# Redesigning a minibinder against a DUF4406 protein

The target was a DUF4406 domain-containing protein from Desulfobacteraceae.

Target sequence: MKPLKIYIAGRYSSDNIIDGLRNIGLGQQEAAFLFELGFAPFSPWWDRSFVLDNPNGDYSKQMFYDASLAWMEVSDAVYVISGKGDGGGVDAEIKRAGELMIPVFYEINDLLRWSEQVILTVEIG

Starting binder: GKKFTRSEAINPTVLQEGIQELQIMLDKGELTEEILDQMKDLINEVLPSNTPDVIDIKAELFADVEDLRKELREQNQ

Computed backbone of the complex, before any changes:
């Protein structure tokens, strides 16, 4: 069975660049943790490197939001982590996940129990 | 077997990339002394130990912050 795709939702943008860096670090640590557990994690913070790799790029906040939402919409589940700053993107992702019936988890043990149920359902059915 | 824990591995790559972002802010005229002070606080938060395995990376990051501060002050003269 292919690894379940887990979209990691957390605060990405902030008016304060330092809080943004903290959010990125937390997100990358969580992605590495989920990867070790056997998931296919998606951390939307990797697109932050676009400003480093293409410093003359003309990027809007909306472009990053739209791209992250597109990836969330094809994920098997959303895993929400904490962070500082603007939470509007996270709230929108949670609302959209609900509309698409994509499960949302806030605790790792809930995510793990869900994943075990999904695996068991595939093996039986 | 030993359990992976989040607190046992600190990856300074985010901080090193952060220095590059501060340089971009400096080049755009957006960097401030306050942001540099906050970056030093973040370095201490992410790398809280002064053990031999982190002390050289921490010193390099602090030197990078002070290099940015020097350049900022020169631009403001």
């Amino acid at each position: 069975m292919k690894p379940l795709k887990i979209y990691i939702a957390g605060r990405y943008s902030s008016d304060n660049i330092i809080d943004g860096l903290r959010n990125i670090g937390l997100g990358q640590q969580e992605a590495a943790f989920l990867f070790e557990l056997g998931f296919a994690p998606f951390s939307p913070w990797w697109d932050r490197s676009f400003v480093l790799d293409n410093p003359n790029g003309d990027y809007s906040k909306q472009m990053f939001y739209d791209a992250s939402l597109a990836w969330m919409e094809v994920s098997d589940a959303v895993y929400v982590i904490s962070g500082k700053g603007d939470g509007g993107g996270v709230d929108a992702e949670i609302k959209r996940a609900g509309e698409l019936m994509i499960p949302v988890f806030y605790e790792i043990n809930d995510l793990l129990r869900w994943s075990e149920q999904v695996i068991l359902t595939v093996e039986i059915g | 077997g030993k359990k992976f824990t989040r607190s046992e591995a600190i990856n300074p790559t985010v901080l090193q990339e952060g220095i590059q972002e501060l340089q971009i802010m400096l080049d755009k005229g957006e960097l401030t002394e306050e942001i540099l002070d906050q970056m030093k606080d973040l370095i201490n938060e992410v790398l809280p130990s002064n053990t031999p395995d982190v002390i050289d990376i921490k010193a390099e990051l602090f030197a990078d912050v002070e290099d940015l501060r020097k350049e900022l002050r020169e631009q403001n003269q």

Every structure and binding outcome described here was computed, not measured in an experiment.

## 1. F4L, E21Q, I35F, L42E

The first mutant combined F4L, E21Q, I35F and L42E, and its predicted affinity decreased sharply. It could not be placed reliably on the target, so the starting design remained the current lead.

In that design, the binder's loop residue F4 lay against target E36, while E21, on the first helix, formed a salt bridge with target R48. On the second helix, I35 touched target I18, and L42 covered target I18, L21 and R22. A charge beside those hydrophobic side chains may have been costly, though any of the changes could have contributed.

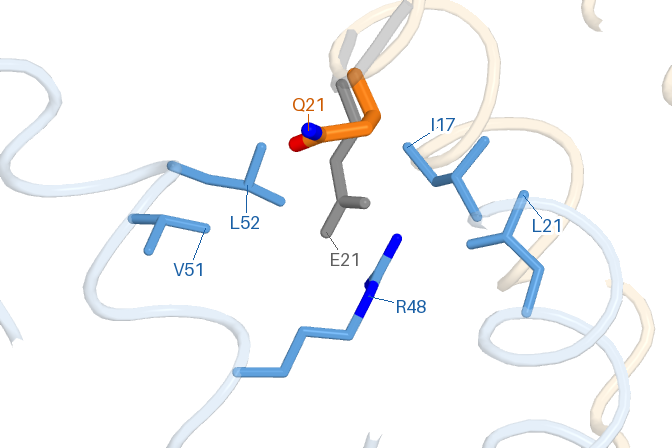
E21Q laid onto the starting pose near target I17, R48 and L52, with the old side chain in gray, the new one in orange and target residues in blue. Each close-up shows one of several predicted models, with close polar atoms joined by dashes; the description keeps to bonds found in a majority of the models.

## 2. R6Y, E21Y, L22Y, M25F

With R6Y, E21Y, L22Y and M25F on the first helix, the modelled interaction became much weaker, and no dependable pose emerged. Binder R6 and E21 had paired with target E30 and R48, salt bridges that tyrosine cannot make. Binder L22 and M25 had both rested on target I17, where aromatic rings may have been too bulky.

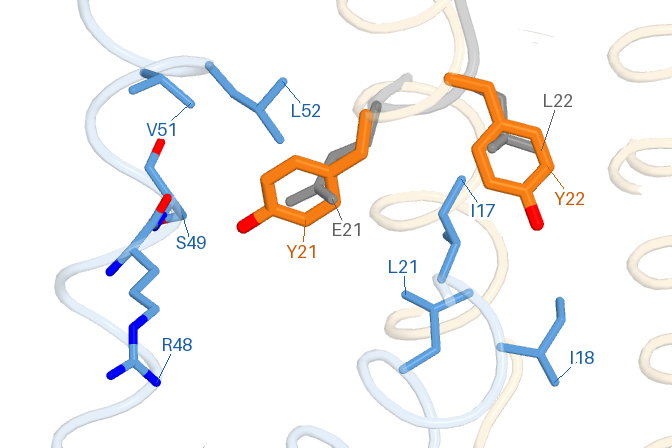
E21Y and L22Y with target residues including I17, R48 and L52.

## 3. F4N, G18W, Q38G, M39L

Next came F4N, G18W, Q38G and M39L. Predicted affinity decreased steeply, leaving the binding geometry uncertain. Binder G18 had only grazed target L21 and R48, and there may have been no room for tryptophan. On the second helix, Q38G removed a side chain that hydrogen-bonded to target N16, while M39L reshaped one that met target I18 and L21.

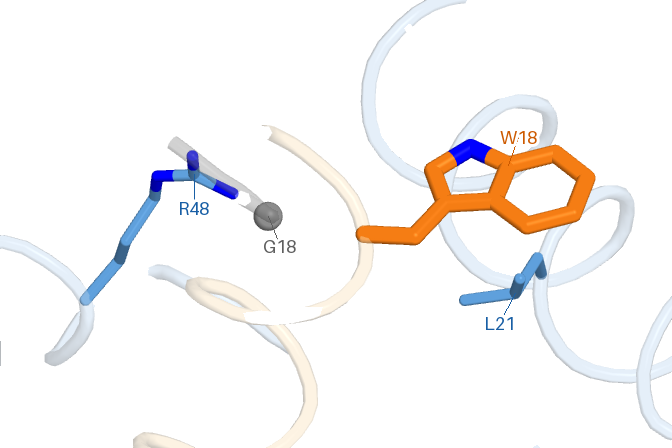
G18W with target L21 and R48.

## 4. E21L, D27N, N44D, S49A

The changes E21L, D27N, N44D and S49A made the modelled interaction stronger, and this mutant became the current lead.

Binder position 21 traded its salt bridge to target R48 for hydrophobic contact with target I17 and V51, while still touching target L52. Leucine suits such a nonpolar patch because it has no charge to pull out of water. The other changed positions made no lasting target contact before or after, so E21L is the likeliest cause, although it was not tested alone.

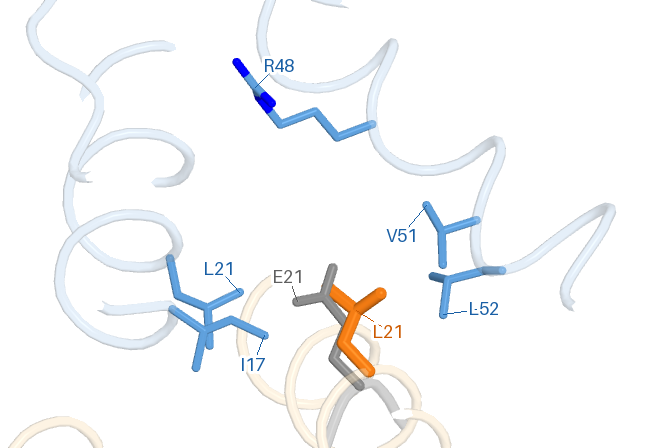
E21L among target I17, L21, R48, V51 and L52.

## 5. F4E, L21D, I35V, L42I

Predicted affinity decreased greatly with F4E, L21D, I35V and L42I, and the complex had no trustworthy pose. Acidic side chains replaced binder F4, which now lay on target F33 and L37, and binder L21, which met target I17, V51 and L52. Neither patch offers a partner for a negative charge. The subtler changes altered two residues covering target I18.

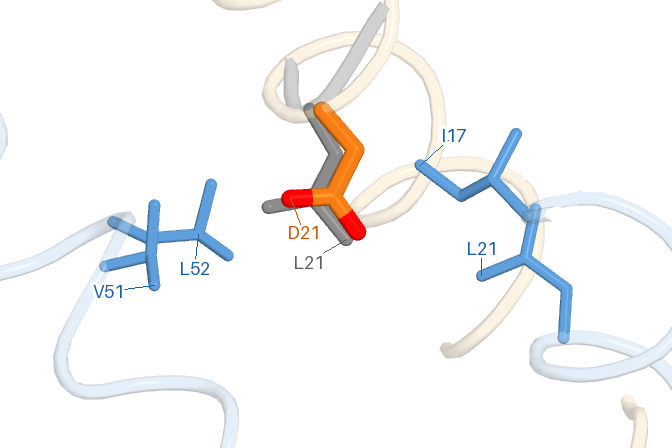
L21D laid onto the current lead's pose beside target I17, L21, V51 and L52.

## 6. E17Y, Q20A, L21Y, L42I

This mutant carried E17Y, Q20A, L21Y and L42I, and the modelled interaction got far weaker. Binder E17, L21 and, marginally, Q20 had all touched target L52, so the tyrosines may have crowded that area. Isoleucine at 42 also branches closer to the backbone than leucine does. Without a reliable pose, both explanations remain guesses.

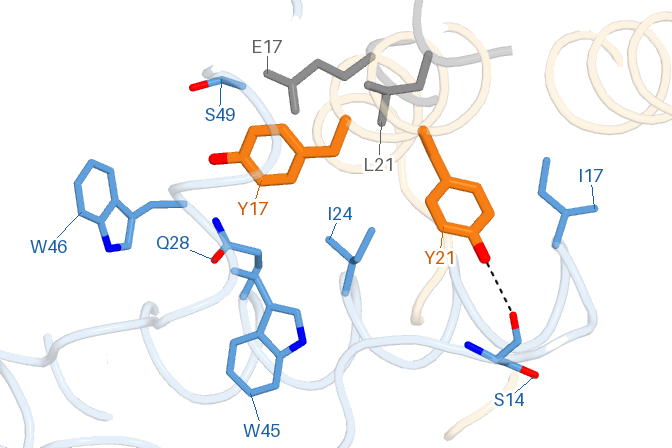
L21Y and E17Y with target residues including I17, I24, W45 and W46.

## 7. Q38N

On its own, Q38N decreased predicted affinity. This second-helix residue still touched target I18 but lost its hydrogen bond to target N16. Asparagine has the same amide as glutamine on a chain one carbon shorter, which suggests that reach mattered. A new contact between binder R6 and target E30 did not compensate.

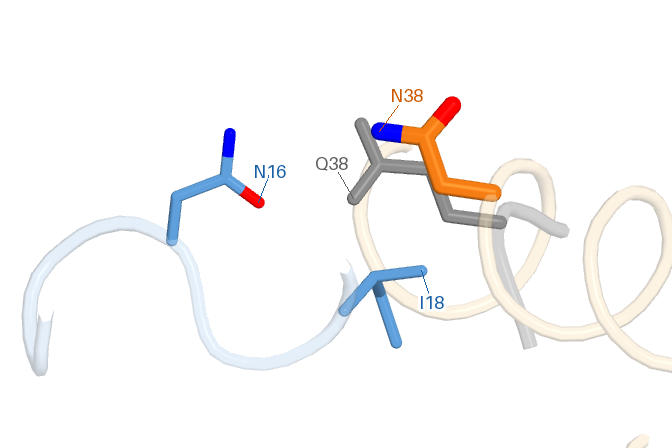
Q38N beside target N16 and I18.

## 8. I24A

The single change I24A weakened the modelled interaction. Binder I24, on the first helix, had leaned against target V51, whereas alanine made no persistent contact. A methyl group was probably too small to reach that hydrophobic surface.

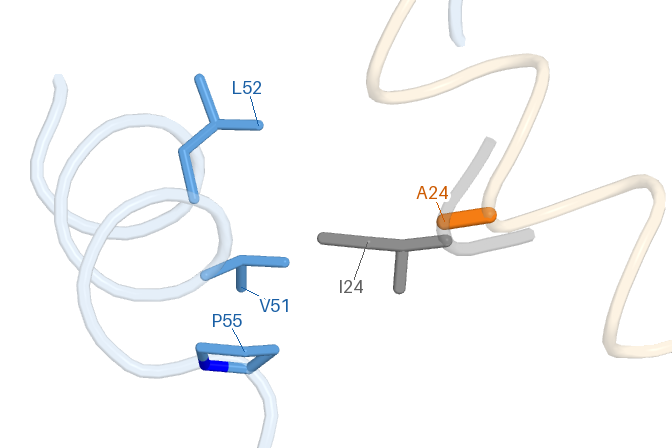
I24A near target V51, L52 and P55.

## 9. S7K

Predicted affinity decreased with S7K. Binder S7, early in the first helix, had brushed target Q29, and lysine found no stable partner. Elsewhere, binder E17 gained a salt bridge with target R48, so the contacts do not readily explain the loss.

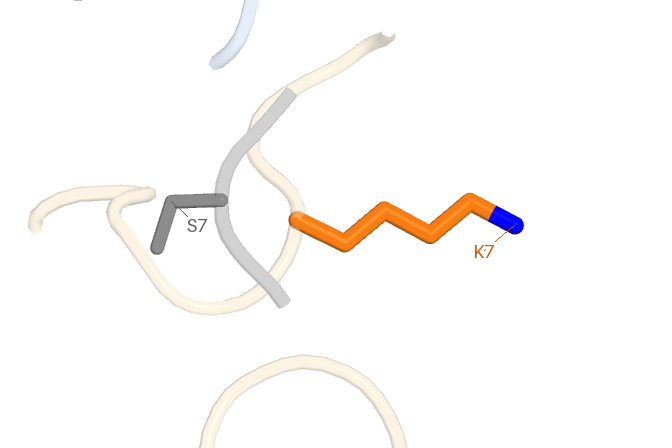
S7K with the old binder laid onto the new pose and no target residue close enough to draw.

## 10. F4K, I10K, V14T, L42E

Together, F4K, I10K, V14T and L42E made the modelled interaction much weaker, with no convincing placement of the binder. Each change swapped a hydrophobic contact residue for a polar or charged one. Binder I10 had sat over target G25, and V14 against target L21, I24 and G25. Threonine resembles valine in shape, but its hydroxyl may be poorly satisfied on such a surface.

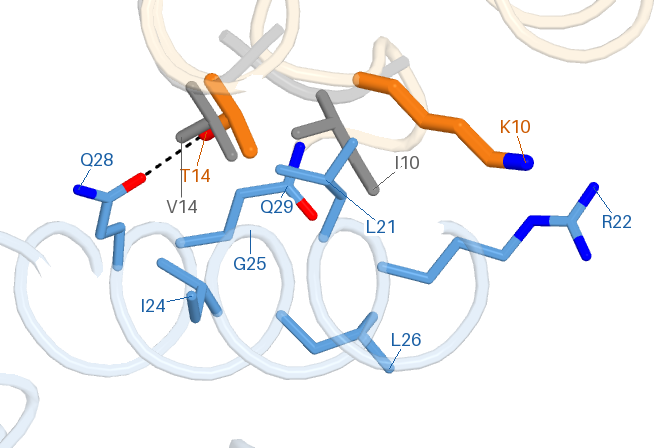
V14T and I10K with target residues including L21, I24, G25 and Q29.

## 11. K3R, E17A, L21A, L42S

Combining K3R, E17A, L21A and L42S brought a large decrease in predicted affinity and left the pose unresolved. Binder K3 had no regular target contact, but E17 and L21 had shared target L52, and L42 had covered target I18 and R22. Shrinking those three probably removed useful packing from both helices.

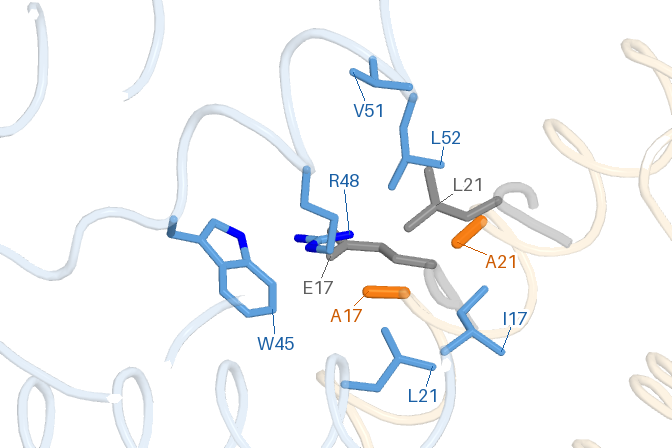
L21A and E17A with target residues including I17, W45, V51 and L52.

## 12. S7E, P12V, Q20K, V46Q

With S7E, P12V, Q20K and V46Q, the modelled interaction became much stronger. The mutant took over as the current lead, carrying all four changes forward.

Binder E7 settled against target Q29 and made a backbone hydrogen bond with it. Binder V12 stayed off the target, while K20 and Q46 only skimmed target L52 and R22, respectively. Unchanged binder residues also shifted: R6 formed a salt bridge with target E36, I10 reached target Q28, and F4 left target F33. This suggests that the start of the first helix found a better seat, though no single change can take the credit.

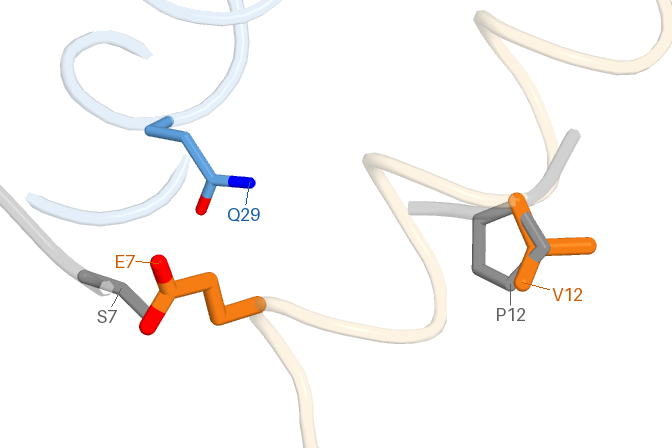
S7E and P12V with target Q29, the old binder laid onto the new pose.

## 13. R6L, E7K, E17D, E45I

The next set was R6L, E7K, E17D and E45I, for which predicted affinity decreased sharply. Binder L6 touched target A32 but could not keep the salt bridge to target E36, and I45 lost the one to target R22. Binder K7 stayed against target Q29 without the backbone hydrogen bond, while the shorter D17 kept target L52 but lost W45. These losses probably added up.

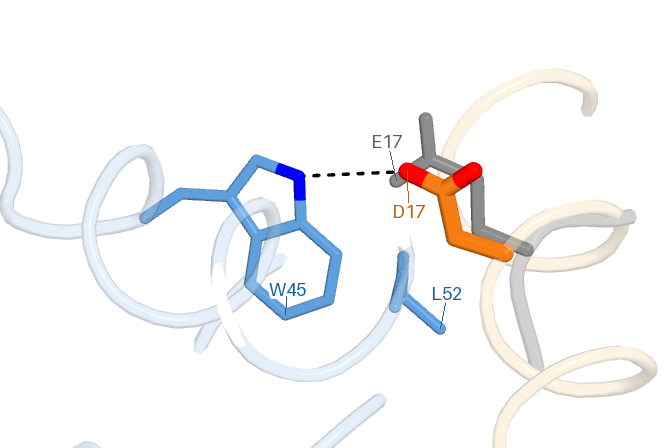
E17D beside target W45 and L52.

## 14. E17L, I24V, Q38L, L42I

Introducing E17L, I24V, Q38L and L42I greatly weakened the modelled interaction, and no credible pose remained. Leucine at binder position 38 cannot supply a side-chain hydrogen bond to target N16, echoing the loss seen with Q38N. The other changes may have disturbed the fit of binder E17 on target W45, I24 on target P55, and L42 on target I18.

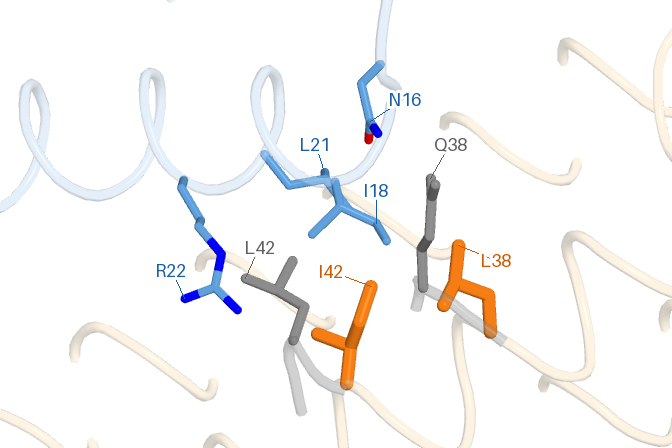
L42I and Q38L with target N16, I18, L21 and R22.

## 15. R6K, I10Y, K20L, Q46A

For R6K, I10Y, K20L and Q46A, predicted affinity decreased by a wide margin. Despite keeping the positive charge, binder K6 did not hold target E36. Binder Y10 touched target Q29 but no longer Q28, and both E7 and N11 lost their hydrogen bonds to target Q29, perhaps displaced by the ring. Binder A46 gave up only a faint contact, and the closer packing of L20 on target L52 did not rescue the mutant.

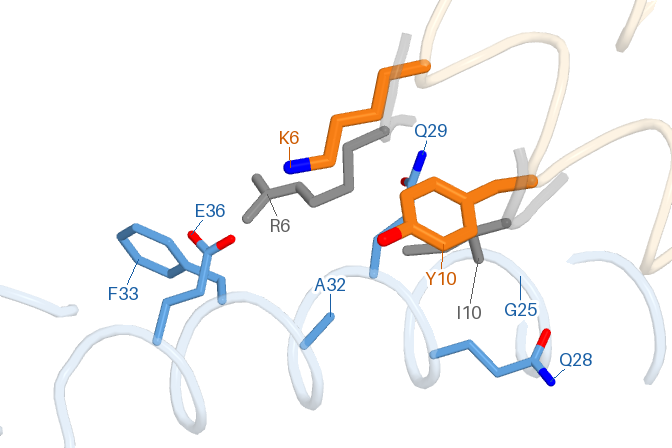
I10Y and R6K with target residues including Q28, Q29, A32 and E36.

## 16. E7S

The reversion E7S increased predicted affinity, making this mutant the current lead. Serine kept the backbone hydrogen bond with target Q29 and added another hydrogen bond to it, a plausible job for its short hydroxyl side chain. Binder R6 also gained contact with target A32, although binder L21 left target I17 and binder L42 left target L21.

Glutamate was therefore not needed for the gain in mutant 12. A change can ride along in a successful group without being the best choice for its position.

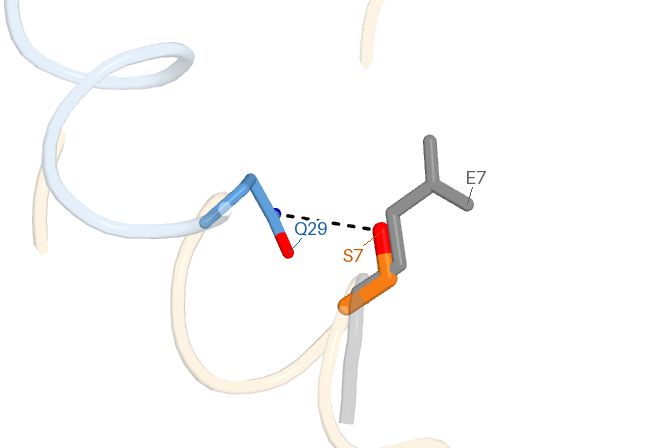
E7S beside target Q29.

## 17. R6L

Tested alone, R6L made the modelled interaction far weaker. Binder R6 had lain along target A32 and E36 and formed a salt bridge with the latter, but leucine hardly reached either. Binder V14 also lost target I24, and contacts regained by binder L21 and L42 did not make up the difference. Alongside lysine's failure to hold E36, this suggests that arginine's length and guanidinium group mattered as well as its charge.

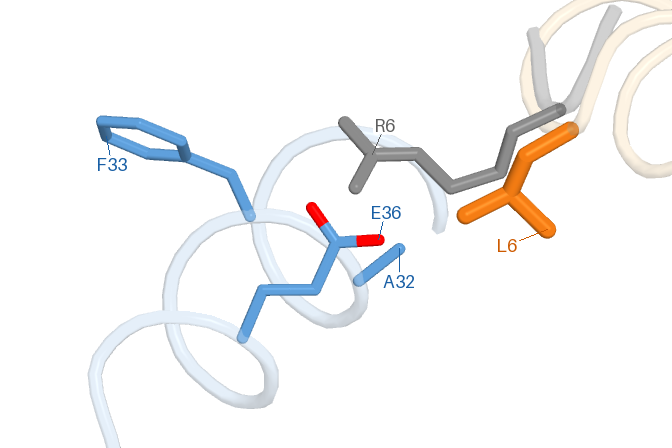
R6L near target A32, F33 and E36.

## 18. I10V, E17Y, L21K, E45D

Predicted affinity decreased with I10V, E17Y, L21K and E45D. Several contacts looked promising: binder Y17 hydrogen-bonded to target D47 and added packing on target L21, K21 formed a salt bridge with target D47, and V10 retained target Q28 and Q29.

However, binder D45 kept its salt bridge to target R22 without the accompanying packing, and binder I24 lost target V51 and P55. Those losses may have outweighed the new polar contacts, which must compete with water.

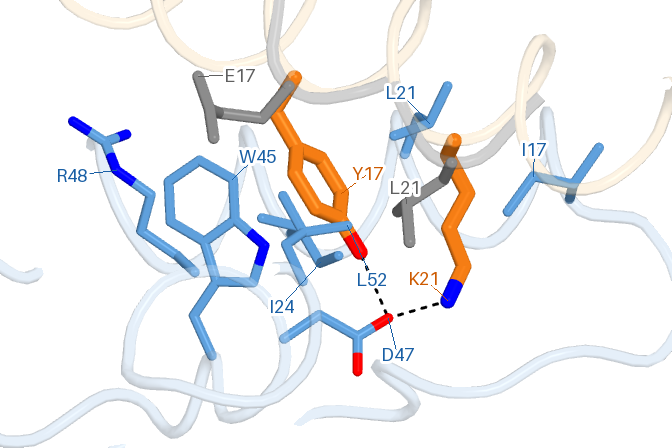
E17Y and L21K with target residues including I17, W45, D47 and L52.

## 19. I10N, E17Q, Q38Y, L42Y

A mutant bearing I10N, E17Q, Q38Y and L42Y had a much weaker modelled interaction and no well-defined pose. Binder Q38 and L42 had both met target I18, and tyrosines a helical turn apart may have overfilled that space. The other changes replaced binder residues that had rested on target Q28 and Q29 and on target W45 and L52, so the cause remains open.

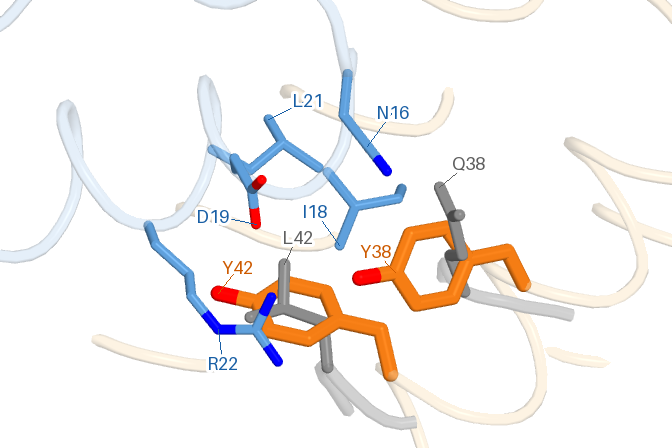
L42Y and Q38Y with target N16, I18, D19, L21 and R22.

## The final design and what the target favors

Mutant 16 was the best design overall, with a predicted affinity far above that of the starting binder. It carried P12V, Q20K, E21L, D27N, N44D, V46Q and S49A.

Final binder: GKKFTRSEAINVTVLQEGIKLLQIMLNKGELTEEILDQMKDLIDEQLPANTPDVIDIKAELFADVEDLRKELREQNQ

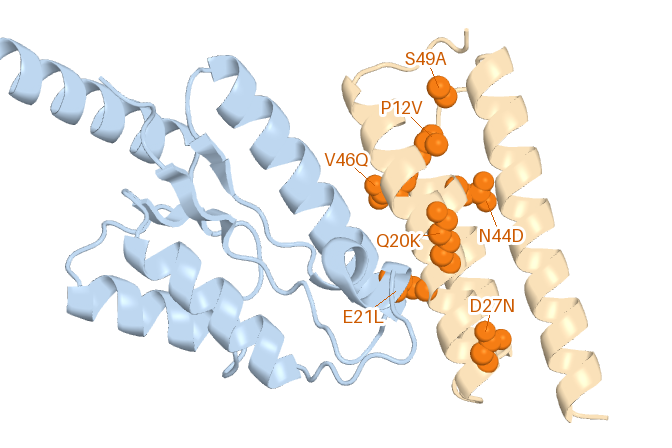
The final complex, with the target in pale blue, the binder in pale orange and side chains that differ from the start as orange spheres.

The predictions favor a hydrophobic face spread over two helices, bordered by polar side chains of the proper length. Early in the binder's first helix, they favor arginine at 6 for target E36 and serine at 7, which joins N11 in hydrogen bonding to target Q29. Binder I10 covers target Q28 and Q29.

Farther along, binder V14 meets target L21, I24, G25 and W45, E17 lies against target W45 and L52, and L22 and M25 cover target I17. Leucine appears to suit position 21, beside target D47 and L52. Position 24 favors a hydrophobic side chain large enough to reach target V51, L52 and P55.

On the second helix, the preferred pattern is hydrophobic I35, M39 and L42 around target I18, glutamine at 38 for target N16, and glutamate at 45 for target R22. Every mutant that replaced L42 had much lower predicted affinity, although that position was never changed alone.

Single changes give the firmest evidence, and they support binder R6, S7, I24 and Q38. The predictions argue against shortening R6, I24 or Q38, or putting a long charged residue at 7. More tentatively, they disfavor acidic residues on the hydrophobic face and several aromatic rings crowded into the interface.